The target is hydroxyquinol 1,2-dioxygenase from Burkholderia contaminans, possibly just one domain of it.

Target sequence: MIGLAISSVSVVPMPEVNSSPRKLTAPRGLFETVSYEKVVAGKNLEYVIEVLRTDGQSPWFACSHDEFVIQMDGEVRIEFIRLDTPPQAGRGTVSAGTQPAGRKMGYVVLRQGHQALLPAGCAYRFTASRPGVALVQTVLGELSVEKWADICLH

Starting binder sequence: MKKNRKKKRYLKVKDIKGMTPKEQRKLFLKVFFDGDEEGDSDDELATILDVTDDEILFVLNLNFNDFKEN

All structures and binding effects described here are computed predictions, and none has been measured.

In the starting binder, our first parent sequence, Tyr10 rests on target His114, Arg25 forms a salt bridge with target Asp66, and Asn61 touches target Val9. Suppose Tyr10Leu, Arg25Asn and Asn61Arg were introduced. What would happen to binding?

It is predicted to weaken, and the mutant has no reliable placement on the target. Giving up an aromatic contact and a charge pair could both hurt, but the three swaps cannot be judged separately.

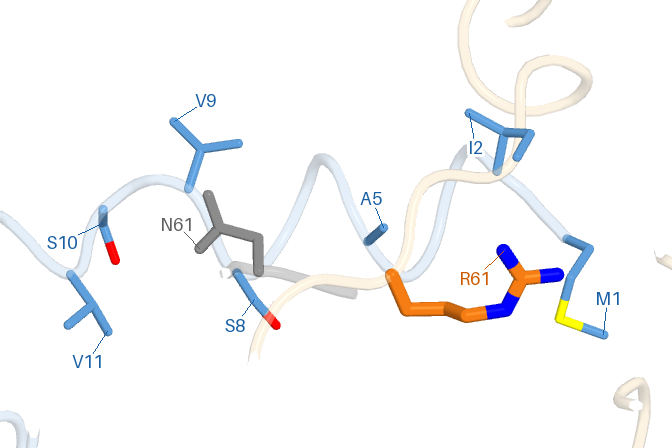
Asn61Arg is overlaid on the parent's pose near target Val9, with the old side chain gray, the new one orange and target residues blue. Dashes in these pictures mark polar contacts in a single prediction; the discussion ignores those that don't recur across predictions.

Gly35, in the binder's first helix, has no lasting contact with the target. Could Gly35Trp boost affinity?

No, predicted binding stays about level. The tryptophan lies against target Arg82, Met105, Pro119 and Cys122, and its backbone hydrogen-bonds to Arg82. These added contacts do not explain the flat result, and the parent sequence stays.

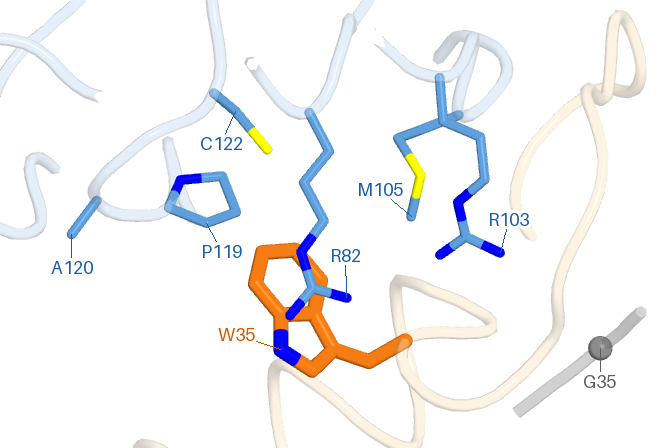
Gly35Trp is shown near target Arg82, Met105 and Pro119, with the old binder laid onto the new pose.

In the binder's second helix, Ile56 touches target Met72, Leu60 meets target Ile49 and Gln137, and Phe64 covers target Tyr47, Val48 and Ile49. Could you say whether the binder attaches better after Ile56Leu, Leu60Glu and Phe64Tyr?

No, it is expected to attach less well, and its position becomes uncertain. A charged glutamate on this largely nonpolar face is a plausible cause, though the other swaps may contribute.

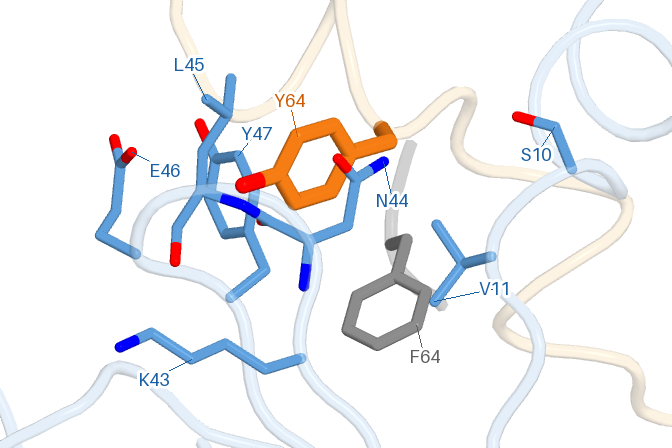
Phe64Tyr is overlaid on the parent's pose near target Asn44 and Tyr47.

Binder Leu49 pairs its backbone with target Gln115, Asp50 leans on target His114, and Asn61 touches target Val9. What is the outcome of Leu49Asn, Asp50Lys and Asn61Arg?

Predicted binding falls, and no convincing complex emerges. Asparagine is a poor strand former and might loosen the backbone pairing. Asn61Arg also appears in the first mutant, but is never tested alone.

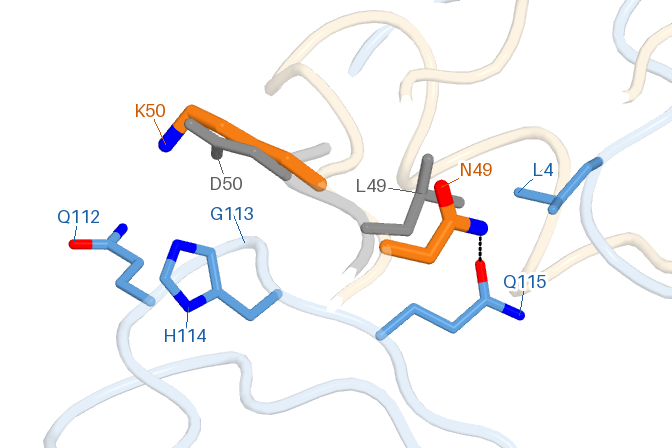
Leu49Asn and Asp50Lys are shown beside target His114 and Gln115.

Val51, on the same binder strand, holds target Gly113 through a backbone hydrogen bond. Suppose it were changed by Val51Ile. How would binding respond?

It is predicted to improve. Ile51 keeps the backbone bond and also reaches target Ile70 and Gln115. The extra carbon probably fills spare room while preserving the branched shape that suits a strand. This mutant becomes the parent sequence.

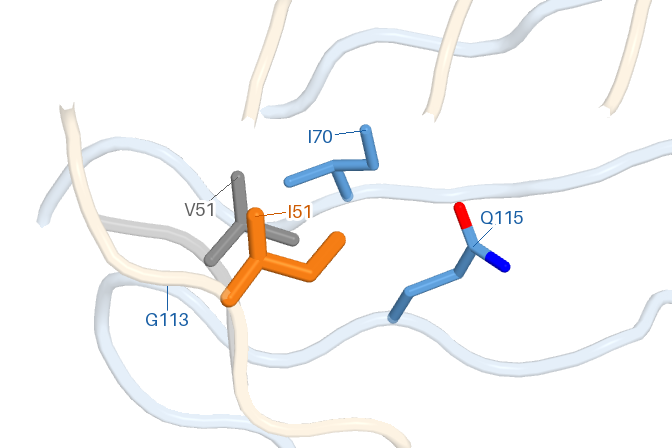
Val51Ile is shown with target Ile70, Gly113 and Gln115.

Binder Leu60 nestles against target Ile49 and Gln137, and its backbone hydrogen-bonds to the latter. Could Leu60Asn strengthen binding?

No, predicted binding drops sharply, leaving no trustworthy pose. Here a single swap is responsible. The site probably needs a hydrophobic side chain, which also fits the loss seen with the mutant carrying glutamate there.

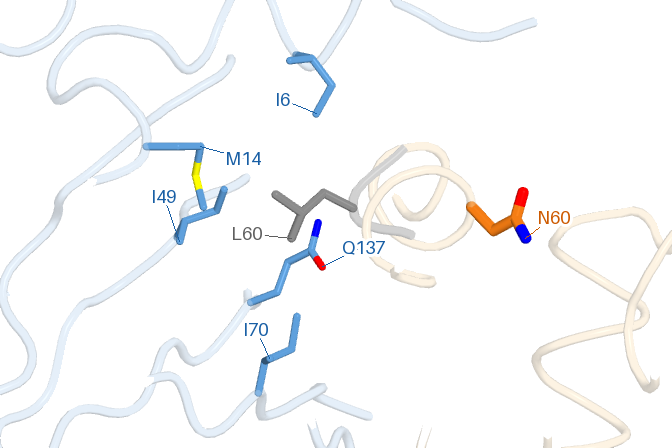
Leu60Asn is overlaid on the parent's pose near target Ile49, Ile70 and Gln137.

Binder loop residues Asp43 and Leu45 both make backbone bonds to target Tyr107, with Leu45 also touching target Phe80 and Gly106. Binder Ile51 sits against target Ile70 and Gln115. Does the binder attach better after Asp43Val, Leu45Met and Ile51Thr?

No, it is predicted to attach far less well, with no dependable docking position. Threonine is smaller and more polar than isoleucine and may give up the packing at target Ile70, but either loop swap could matter too.

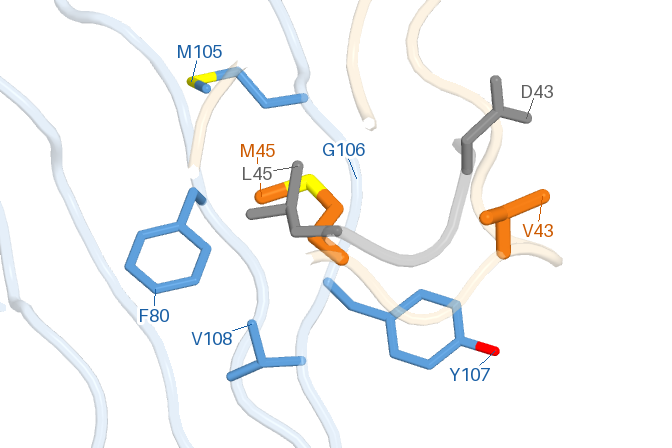
Leu45Met and Asp43Val are shown near target Phe80, Gly106 and Tyr107.

With binder Leu45 still at target Phe80, Ile51 at target Ile70 and Asp53 only grazing target Asn18, what comes of Leu45Val, Ile51Tyr and Asp53Ile?

A large reduction in binding is predicted, and the complex cannot be modelled with confidence. Tyrosine may be too bulky for the space isoleucine fills, although its effect is mixed with those of the other two swaps.

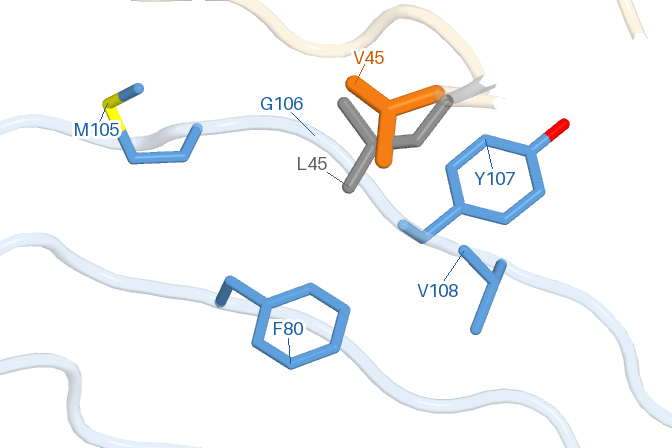
Leu45Val is shown near target Phe80, Met105 and Tyr107.

Suppose Asp43Ser and Leu45Ile were introduced at the two binder positions that bond to the backbone of target Tyr107, where Leu45 also touches target Phe80 and Gly106. What would happen?

Binding is expected to improve. Both bonds to Tyr107 survive, and Ile45 trades Phe80 for target Met105, while binder Asp40 and Ser41 lose their hydrogen bonds to target Lys104. Isoleucine may suit this extended stretch, but neither swap can claim the gain alone. Both enter the parent sequence.

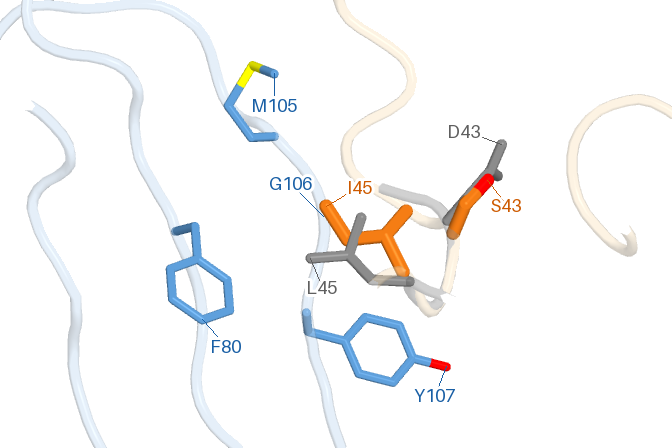
Leu45Ile and Asp43Ser are shown with target Phe80, Met105, Gly106 and Tyr107.

Binder Gly35 still lacks a steady partner, while Phe67 sits among target Tyr47, Phe68, Gln137 and Thr138. Could Gly35Trp with Phe67Leu raise affinity?

Yes, predicted affinity rises, and both swaps are kept. Trp35 rests on target Met105, and Leu67 retains all of the phenylalanine's neighbors. Since Gly35Trp alone was neutral, leucine may simply fit better, but the parent sequence has changed since then and the tryptophan could now help.

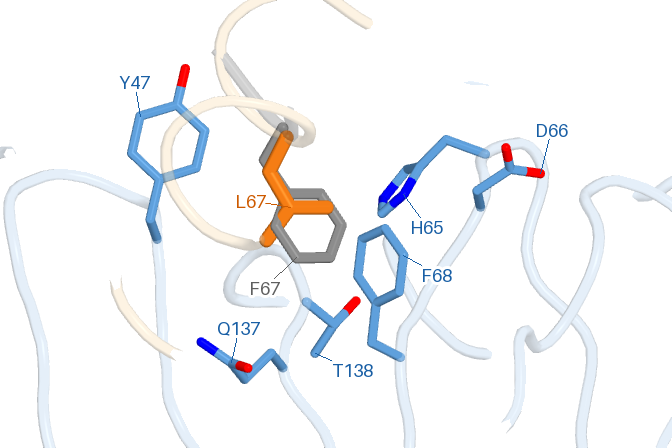
Phe67Leu is shown among target Tyr47, Phe68, Gln137 and Thr138, with the old binder laid onto the new pose.

Binder Asp42 skims target Lys104, Gly106 and Tyr107, Ile56 now only brushes target Met72, and Phe64 covers target Tyr47, Val48 and Ile49. Can you tell whether Asp42Glu, Ile56Leu and Phe64Leu make the binder hold on better?

No, its predicted hold is much weaker. Glu42 grazes target Tyr107, Leu56 reaches target Ile70 and Met72, and Leu64 meets target Ile2 and Tyr47, but the whole binder shifts. Its strand loses the backbone bond to target Gln115 and some packing at target Leu110 and His114, which probably outweighs the local gains.

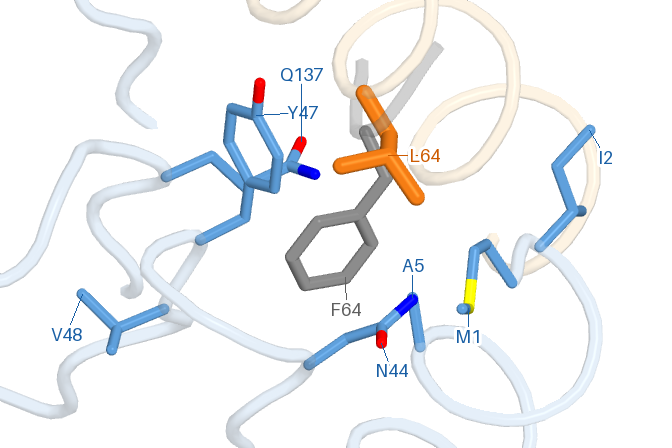
Phe64Leu is shown near target Ile2, Tyr47 and Val48.

Binder Ser41 makes backbone bonds to target Lys104 and Gly106, the binder's Asp66 lies on target Phe68, and its Asn70 is just within reach of target His65 and Asp66. What is the effect of Ser41Pro, Asp66Ile and Asn70Gln?

An improvement in binding is predicted, and all three join the parent sequence. Pro41 leans on target Lys104, Ile66 stays on target Phe68, and Gln70 hydrogen-bonds to the backbone and side chain of target Asp66. Isoleucine should suit an aromatic neighbor better than aspartate does, and glutamine has the longer reach, though their shares are unknown.

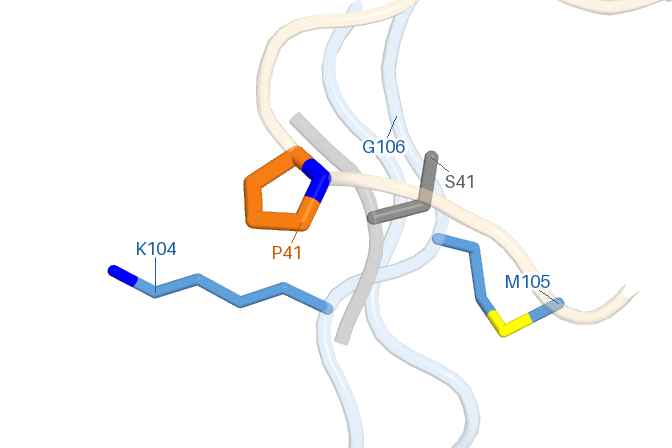
Ser41Pro is shown beside target Lys104, Met105 and Gly106.

Binder Val31 has no steady target contact, Asp42 brushes target Tyr107, and Phe64 now rests on target Tyr47 alone. Suppose we introduce Val31Pro, Asp42Glu and Phe64Leu. What becomes of binding?

It is predicted to strengthen, so the three are carried forward. Pro31 stays clear of the target, Glu42 makes only glancing contacts, and Leu64 keeps Tyr47. Binder Phe32 gains a backbone hydrogen bond to target Arg82 and Trp35 spreads onto target Arg103 and Lys104, perhaps because proline reshapes the first helix. Two of these swaps were in the mutant that shifted, casting suspicion on its Ile56Leu, though the parent sequences differ.

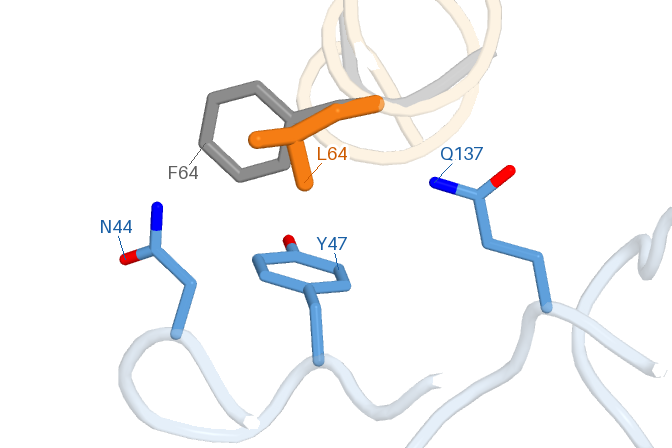
Phe64Leu is shown with target Asn44, Tyr47 and Gln137.

Binder Asp50 touches target His114, Asn63 hydrogen-bonds to target Gln115 and Gln137, and Gln70 bonds to target Asp66. Could Asp50Thr, Asn63Tyr and Gln70Lys tighten binding?

No, computed binding is far weaker. Thr50 keeps His114, but Tyr63 retains only the hydrogen bond to Gln115, and Lys70 leaves Asp66 and merely grazes target His65. Binder Phe28 also loses target Phe68. The missing polar links and crowding by tyrosine are plausible causes.

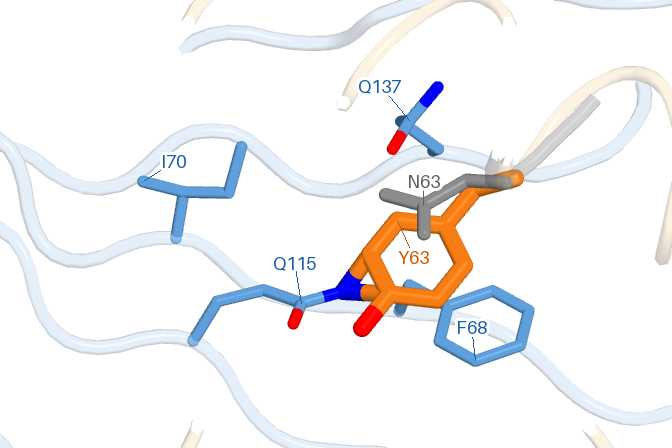
Asn63Tyr is shown among target Phe68, Ile70, Gln115 and Gln137.

Asp54, in the binder's second helix, makes no regular contact with the target. Would you say the binder attaches better after Asp54Glu?

No, it is predicted to attach about as before. Glu54 has the same charge and likewise finds no partner, which probably explains the result. The parent sequence is unchanged.

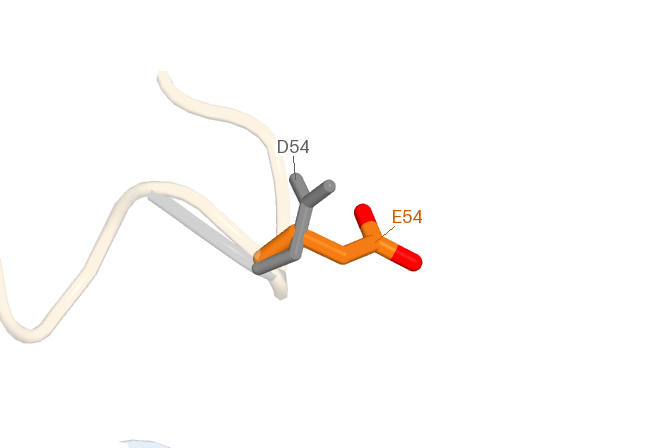
Asp54Glu is shown with no target residue close enough to draw.

Binder Gly39 lightly touches target Arg103, Ile45 lies on target Met105, and Ile51 on target Ile70 and Gln115. What is the binding outcome of Gly39Phe, Ile45Gln and Ile51Asn?

A steep decline is predicted, with no credible bound arrangement. Two hydrophobic contacts turn polar and a loop loses a flexible glycine, so any of the swaps could be responsible.

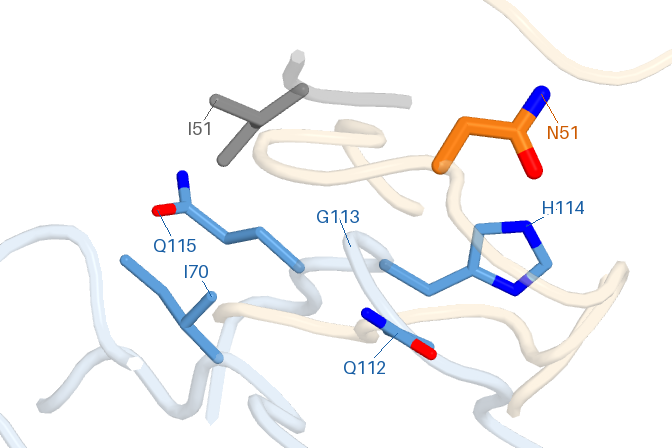
Ile51Asn is overlaid on the parent's pose near target Ile70, Gly113 and Gln115.

The best design is therefore the parent sequence reached with Val31Pro, Asp42Glu and Phe64Leu. It has a confidently modelled interface and is predicted to bind far better than the starting binder.

Final binder sequence: MKKNRKKKRYLKVKDIKGMTPKEQRKLFLKPFFDWDEEGDPESEIATILDITDDEILFVLNLNLNILKEQ

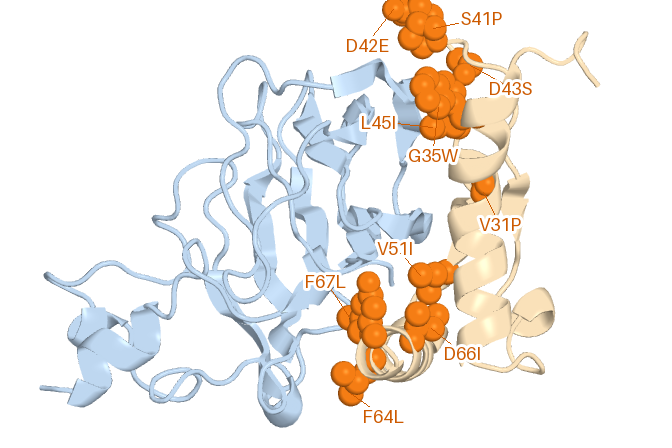
The final complex is shown with the target pale blue, the binder pale orange and side chains that differ from the start as orange spheres.

So what does this target want from a binder? The predictions favor backbone pairing along its strands, from binder positions 43 and 45 to target Tyr107, and from 49 and 51 to target Gln115 and Gly113. Isoleucine is preferred at binder position 51, against target Ile70, and also suits 45, against target Met105. In the first helix, binder Phe28, Leu29, Phe32 and Trp35 provide large nonpolar side chains for the surface around target Met105, Leu117 and Pro119, while Arg25 pairs with target Asp66.

In the second helix, the predictions favor leucine at binder position 60, against target Ile49, and accommodate aliphatic side chains at 64, 66 and 67 around target Tyr47 and Phe68. The best design also uses amides, with Asn63 bridging target Gln115 and Gln137 and Gln70 reaching target Asp66.

The clearest thing to avoid is a polar residue at binder position 60. Polar or bulky residues at 51, leucine at 56, tyrosine at 63 and lysine at 70 also accompany weaker predicted binding, though each is tested only alongside other swaps.